# Reading a nanobody interface, one change at a time

The target is a plant protein annotated as an ADP-ribosyl cyclase/cyclic ADP-ribose hydrolase, possibly shown here as a single domain. The binder is a nanobody of 121 residues, numbered sequentially along the chain shown rather than by an antibody scheme.

Target sequence: MASTSTQKASSVTISHTYDVFLSFRGEDTRKNFTDHLYKNLDAYGICTFRDDEELEKGRDIAFDLSRAIEESKIFIVIFSKNYANSRWCLNELLKIIESMEEEGKIVLPIFYHVNPSDVRKQLGSYGDAFANHEKDADEEKKARIQKWRTALSKASNLSGWHIDEQ

Starting design: QVQLVESGGGLVQAGDSLRLSCAASGLTLGRSLSGWFRQAPGREREFVASIGIGSDNTYGTDSVKGRFAISRDNAKNTMYLQMNSLKPEDTAVYYCAALSFARGANYGLYWGQGTQVTVSS

Predicted complex (target, then binder):
Amino acid sequence: MASTSTQKASSVTISHTYDVFLSFRGEDTRKNFTDHLYKNLDAYGICTFRDDEELEKGRDIAFDLSRAIEESKIFIVIFSKNYANSRWCLNELLKIIESMEEEGKIVLPIFYHVNPSDVRKQLGSYGDAFANHEKDADEEKKARIQKWRTALSKASNLSGWHIDEQ
Amino acid sequence: QVQLVESGGGLVQAGDSLRLSCAASGLTLGRSLSGWFRQAPGREREFVASIGIGSDNTYGTDSVKGRFAISRDNAKNTMYLQMNSLKPEDTAVYYCAALSFARGANYGLYWGQGTQVTVSS
């Protein structure tokens, strides 16, 4: 009884579908770091969702990213070189940060071969990504781009882990 | 209840070595994603090193590469940071951290209280 879910949804008995939600750019880490992390978590019985854009393209139309986020306890966000090139990843990050701020969920940023300062300030490869997003952007997209920048800054201000495989 | 307790900090000379310890209770470090962070005066807390779940894989920030080594003793439920060739730039409060996936009361991200390392020139 004392261990009832803290994410209070409308359901009668709250259970989490996922212990961990992995947000990552498949192009960068699917076949290496993210796969290894997933397999280690799985081997320890940790129910883990891998939100891979390529895998999601074939999913049932009923899939709802917002529901997957709502049903997750911990978010591991793997910031890699091309993370910010993906609108999928950036939109997902918005929802993750919202979940952290509104529901107190835990977010752990992992900086995979990227400088946290570049993520925070959108410099380097992150600067290049945003230059591309801003090309020919109308007012609605400019507003979304600003939300993306704010979310990256908030996430990178969390105490995150640096990964150097070399 | 979870507790992480750092020890081994102190005042040393440049070029010296120190070994920090992080003793854990209420969680198992070998089943956790764990590591060391540091915060120098006037700077943001930064990642130093980490060790993987159920593996010997270790990761470290470039500024300490080759000088610092993280390790874990599962029998003592203790994580270590061996710091060699210390520089004044390594002066900081060092924190251990662990993300526990255990269900129930031990679930979460936990931080120690910090231990001061001061390296004089």

In the starting model, all three CDR loops and part of the framework meet the target. The binder's Phe101, in CDR3, sits among the target's Val20, Leu41, Ile46 and Ile74. Its neighbor Arg103 forms a salt bridge with the target's Asp19, while Tyr107 lies against Lys73 and Ile74. On another side, Leu33, Phe37, Phe47 and Ser50 gather around the target's Trp161. Arg31 and Ile53 rest on Tyr44, and Tyr59 on Ile163.

Nothing described here has been made or tested in a lab: the structures are computed, and so is every effect on binding. Each variant is compared with the running best, the design that carries all the changes kept so far.

## S34M

Q: Ser34, in CDR1, only grazes the target's Trp161. What happens when it becomes the longer, greasier methionine?

A: Binding is predicted to stay about level, so the running best keeps Ser34. Met34 gains a hydrogen bond to Trp161, but through its backbone. The side chain itself may therefore matter little here.

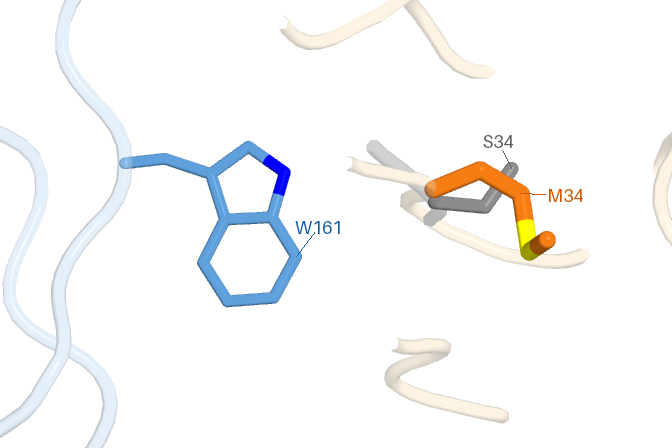
S34M beside the target's Trp161, with the old side chain in gray, the new one in orange and the target in blue. Only one of the repeated predictions is pictured each time, with dashes for its possible hydrogen bonds; the text goes by what most predictions agree on, which may be fewer bonds.

## R31F/L99W/G108V

Q: Arg31 rests on the target's Tyr44, Leu99 sits against Ile74, and Gly108 just reaches Ile106. Can bulkier, greasier side chains do more at all three places?

A: This variant is predicted to diminish binding, and the running best is unchanged. The model gives no reliable view of the new contacts, and with three changes made together, none can be singled out.

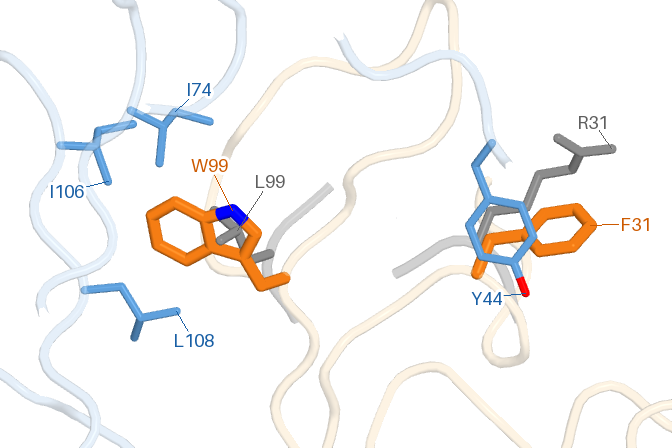
R31F and L99W, with the target's Tyr44, Ile74, Ile106 and Leu108.

## G30R/S100D/F101L

Q: Gly30 and Ser100 make only slight contact, with the target's Tyr44 and Ile74 respectively. Phe101 is buried among Val20, Leu41, Ile46 and Ile74. How does the interface take two new charges and a leucine in place of the ring?

A: Predicted binding drops, so these changes are not kept. No dependable pose shows where the new side chains go, and the three effects cannot be separated.

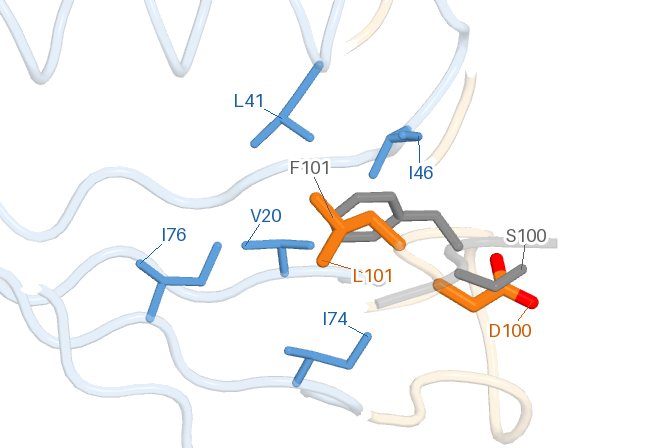
S100D and F101L laid onto the earlier design's pose, near the target's Val20, Leu41, Ile46, Ile74 and Ile76.

## F101D

Q: Now Phe101 changes alone, to aspartate. Can a small, charged side chain take the ring's place among the target's Val20, Leu41, Ile46 and Ile74?

A: The change is predicted to diminish binding, and Phe101 stays. The new contacts can't be modelled with confidence, but a likely reason is that a negative charge is a poor substitute for a large greasy ring among nonpolar neighbors.

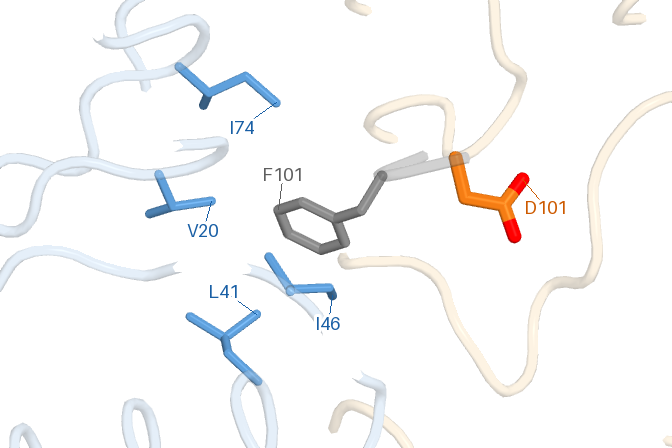
F101D laid onto the earlier design's pose, with the target's Val20, Leu41, Ile46 and Ile74.

## I53V

Q: Ile53, in CDR2, lies against the target's Tyr44. What does trimming it to valine do?

A: This variant is predicted to boost binding and becomes the running best. Val53 itself touches less, just brushing the target's Asn40, but the whole pose shifts and the binder's Leu109 now rests on Trp161. The gain may come from that resettling rather than from Val53's own contacts.

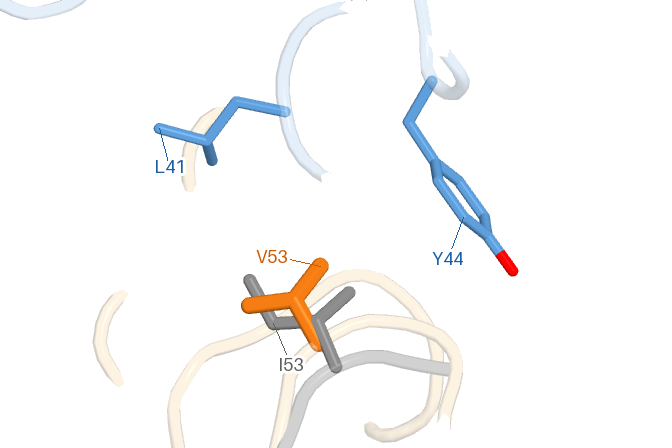
I53V, with the target's Leu41 and Tyr44.

## F101I

Q: Phe101 still fills its greasy site, now touching the target's Ile76 as well. Would isoleucine, nonpolar but without a ring, serve there?

A: Predicted binding falls sharply, and Phe101 stays. There is no reliable pose to inspect. Since isoleucine is also greasy, the likelier loss is the size and flat shape of the aromatic ring.

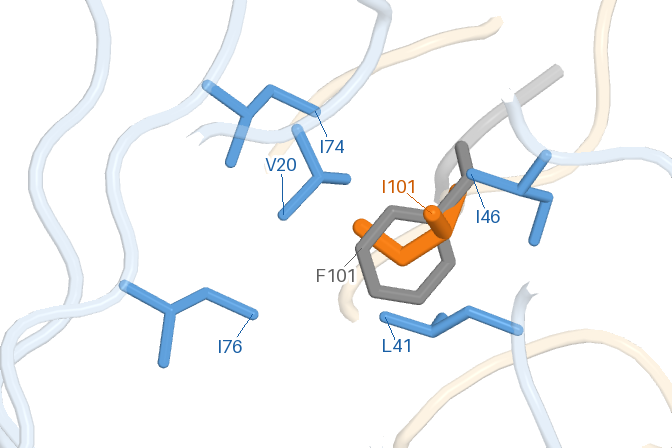
F101I laid onto the earlier design's pose, with the target's Val20, Leu41, Ile46, Ile74 and Ile76.

## S34V/G104M/L109V

Q: Ser34 grazes the target's Trp161, Gly104 has no steady contact, and Leu109 rests on Trp161. What if they become valine, methionine and valine?

A: The combination is predicted to diminish binding, so it is set aside. The variant's contacts are too uncertain to read, and nothing here isolates the responsible change.

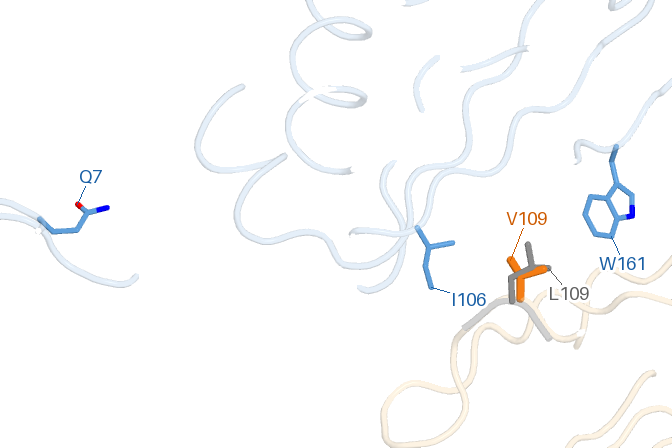
L109V, with the target's Gln7, Ile106 and Trp161.

## Y59R

Q: Tyr59, at the end of CDR2, lies against the target's Ile163. Can a long, positively charged arginine replace it?

A: A large loss of binding is predicted, and Tyr59 remains. The model cannot place Arg59 with confidence. Arginine probably makes a poorer partner than an aromatic ring for nonpolar Ile163.

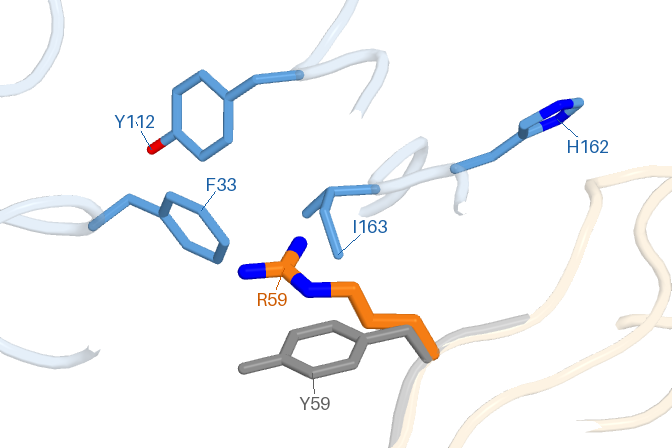
Y59R laid onto the earlier design's pose, with the target's Phe33, Tyr112, His162 and Ile163.

## A97I

Q: Ala97, at the start of CDR3, just touches the target's Trp161. Does a larger greasy side chain make more of that contact?

A: The change is predicted to diminish binding severely, and Ala97 is retained. No trustworthy pose shows why, though the added bulk may simply not fit.

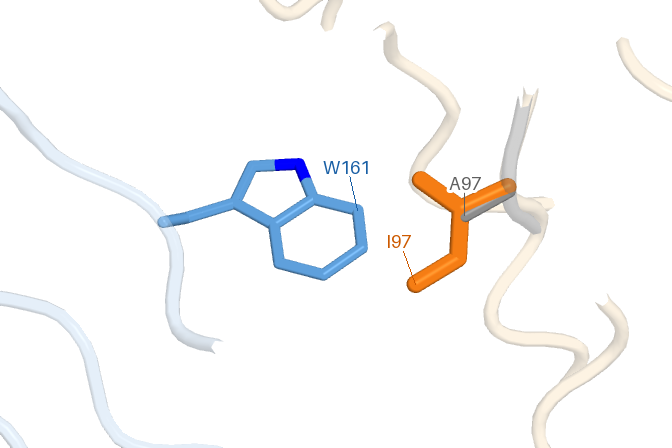
A97I laid onto the earlier design's pose, with the target's Trp161.

## Y59V/Y107E/Y110E

Q: Three tyrosines change together. Tyr59 lies on the target's Ile163, Tyr107 on Lys73 and Ile74, and Tyr110 brushes Thr4 and Ser5. What do one valine and two negative charges do instead?

A: Much weaker binding is predicted, and all three tyrosines stay. The new contacts are unresolved. Tyr59 also fared badly when it alone became arginine, but the blame cannot be divided here.

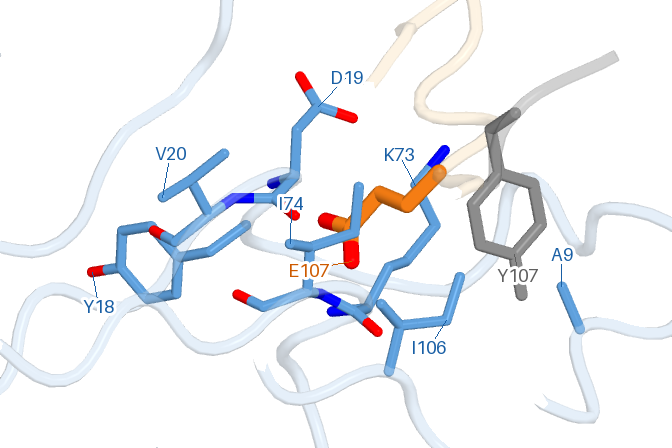
Y107E laid onto the earlier design's pose, with the target's Ala9, Tyr18, Asp19, Val20, Lys73, Ile74 and Ile106.

## Y107R

Q: Tyr107, in CDR3, rests on the target's Lys73 and Ile74, with the acidic Asp19 nearby. What does a positive charge do at this position?

A: A large boost to binding is predicted, and Arg107 joins the running best. It keeps the contacts with Lys73 and Ile74 and adds a salt bridge with Asp19, the probable source of the gain, even though it also sits near the like charge of Lys73. Elsewhere, Val53 now rests on the target's Tyr44.

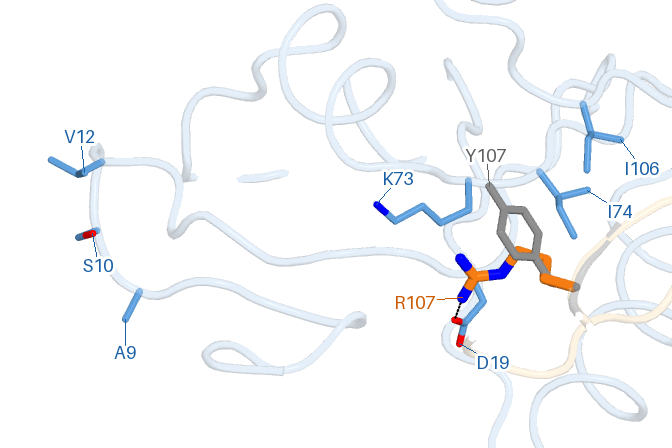
Y107R, with the target's Ala9, Ser10, Val12, Asp19, Lys73, Ile74 and Ile106.

## G54H/F101I/R107F

Q: Gly54 barely reaches the target's Tyr44, Phe101 fills its greasy site, and Arg107 pairs with Asp19. What if they become histidine, isoleucine and phenylalanine?

A: Predicted binding collapses, and the running best stands. No confident pose is available. F101I was also costly alone, in an earlier background, and Phe107 cannot form the salt bridge, but the shares of the loss remain unknown.

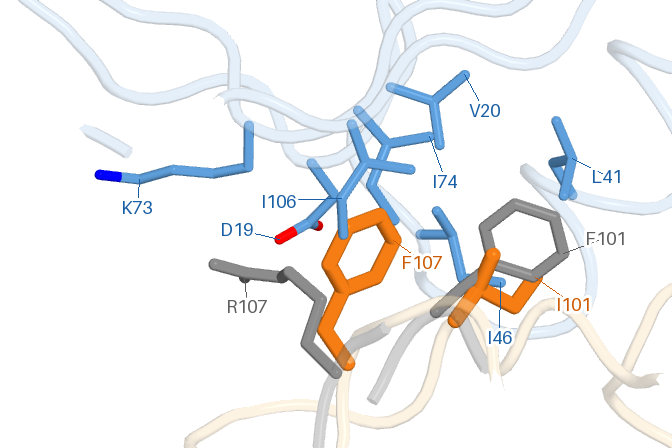
F101I and R107F laid onto the earlier design's pose, with the target's Asp19, Val20, Leu41, Ile46, Lys73, Ile74 and Ile106.

## R31G/S34N/R107H

Q: Arg31 rests on the target's Tyr44, Ser34 grazes Trp161, and Arg107 pairs with Asp19 while lying on Lys73 and Ile74. How do glycine, asparagine and histidine compare?

A: The variant is predicted to bind far less well, so none of it is kept. His107 still lies on Lys73 and Ile74 but loses the salt bridge, and Gly31 only grazes Tyr44 and Ile46. New backbone hydrogen bonds, from Asn34 to Trp161 and from Gly30 to Tyr44, do not make up the difference, and Val53 moves from Tyr44 to Leu41. The lost charge pairing is a plausible contributor, not a proven one.

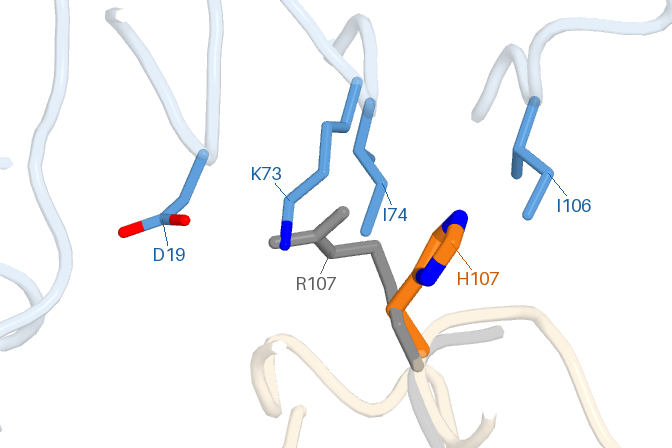
R107H, with the target's Asp19, Lys73, Ile74 and Ile106.

## L99N

Q: Leu99, in CDR3, sits against the target's Ile74 and Leu108. Will a polar asparagine of similar size do?

A: It is predicted to diminish binding greatly, and Leu99 stays. The pose is not reliable, but a polar side chain is likely a poor match for two greasy ones.

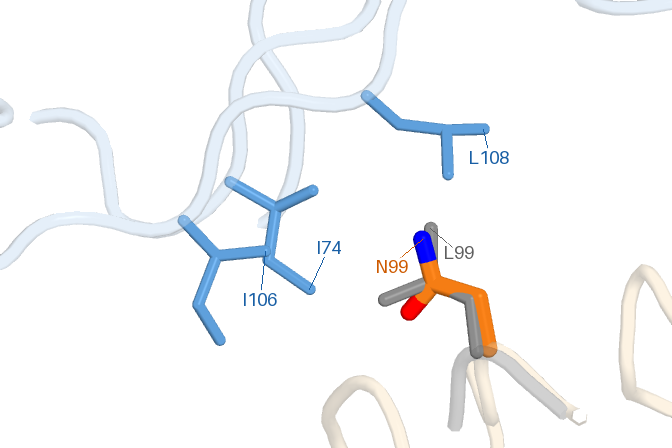
L99N laid onto the earlier design's pose, with the target's Ile74, Ile106 and Leu108.

## A102H

Q: Ala102, in CDR3, has no steady contact with the target. Is it then free to become histidine?

A: Apparently not: binding is predicted to weaken, and Ala102 stays. His102 finds no steady contact either. The one listed difference is that Arg107 no longer sits close to Lys73's like charge, which should not hurt, so the contacts leave this result unexplained.

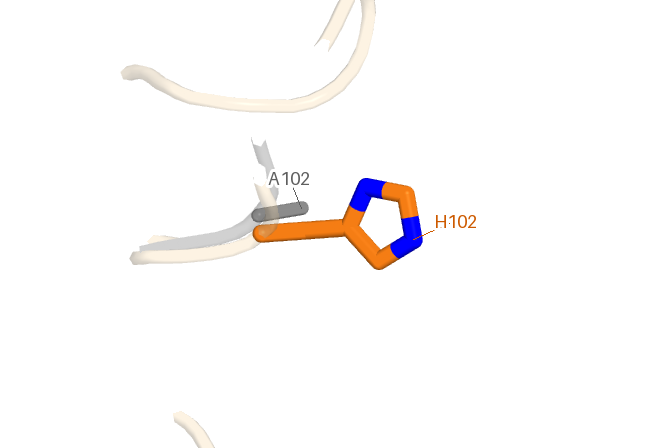
A102H, with no target residue close enough to be drawn.

## G30M/L33M/L99V

Q: Gly30 brushes the target's Tyr44, Leu33 lies on Trp161, and Leu99 touches Ile74 and Leu108. What happens when they become methionine, methionine and valine?

A: Together they are predicted to boost binding, and all three enter the running best. Met33 reaches Leu108 as well as Trp161, while Val99 keeps Leu108 but gives up Ile74. Ala97 now rests on Trp161, and Met30 still makes only slight contact. The exchange may suit this greasy patch better, though no single change can claim the credit.

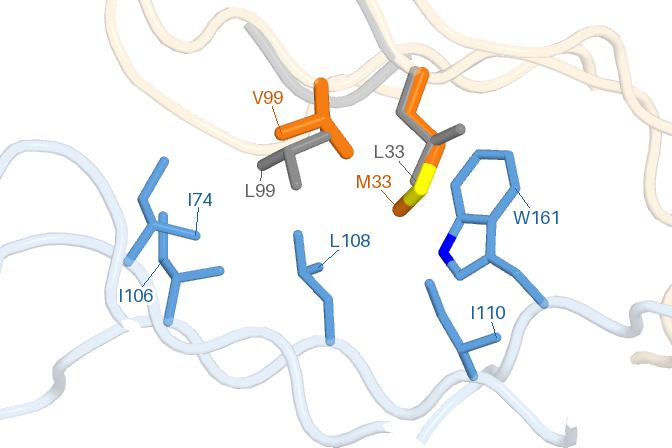
L33M and L99V, with the target's Ile74, Ile106, Leu108, Ile110 and Trp161.

## The final design

The overall best is the starting design with G30M, L33M, I53V, L99V and Y107R. Its binding is predicted to be far better than the start's, and its modelled interface is confident.

Final design: QVQLVESGGGLVQAGDSLRLSCAASGLTLMRSMSGWFRQAPGREREFVASIGVGSDNTYGTDSVKGRFAISRDNAKNTMYLQMNSLKPEDTAVYYCAAVSFARGANRGLYWGQGTQVTVSS

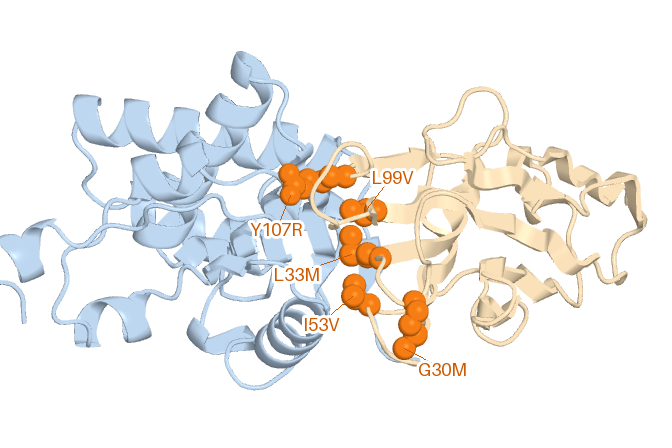
The whole final complex, with the target in pale blue, the binder in pale orange and the side chains that differ from the start as orange spheres.

## What this target wants from a binder

The predictions favor a greasy core flanked by positive charge. Position 101 wants phenylalanine among the target's Val20, Leu41, Ile46, Ile74 and Ile76: aspartate and isoleucine both fail there alone, and leucine appears only in a losing combination. Position 107 favors arginine, which can pair with Asp19. Arg103 makes a salt bridge with the same residue, but was never varied.

Around Trp161 and Leu108, nonpolar side chains of the right size are favored. Position 97 should stay small, and position 99 should stay greasy and not polar. Valine at 99 and methionine at 33 look good, but only as part of a joint change. Phe37, Phe47 and Ser50 also line Trp161 and were never tested.

In CDR2, valine is favored over isoleucine at 53, and tyrosine at 59 is best left facing Ile163. Avoid assuming that more bulk means more binding, or that a residue without contacts is free to change: A97I and A102H are both predicted to cost affinity.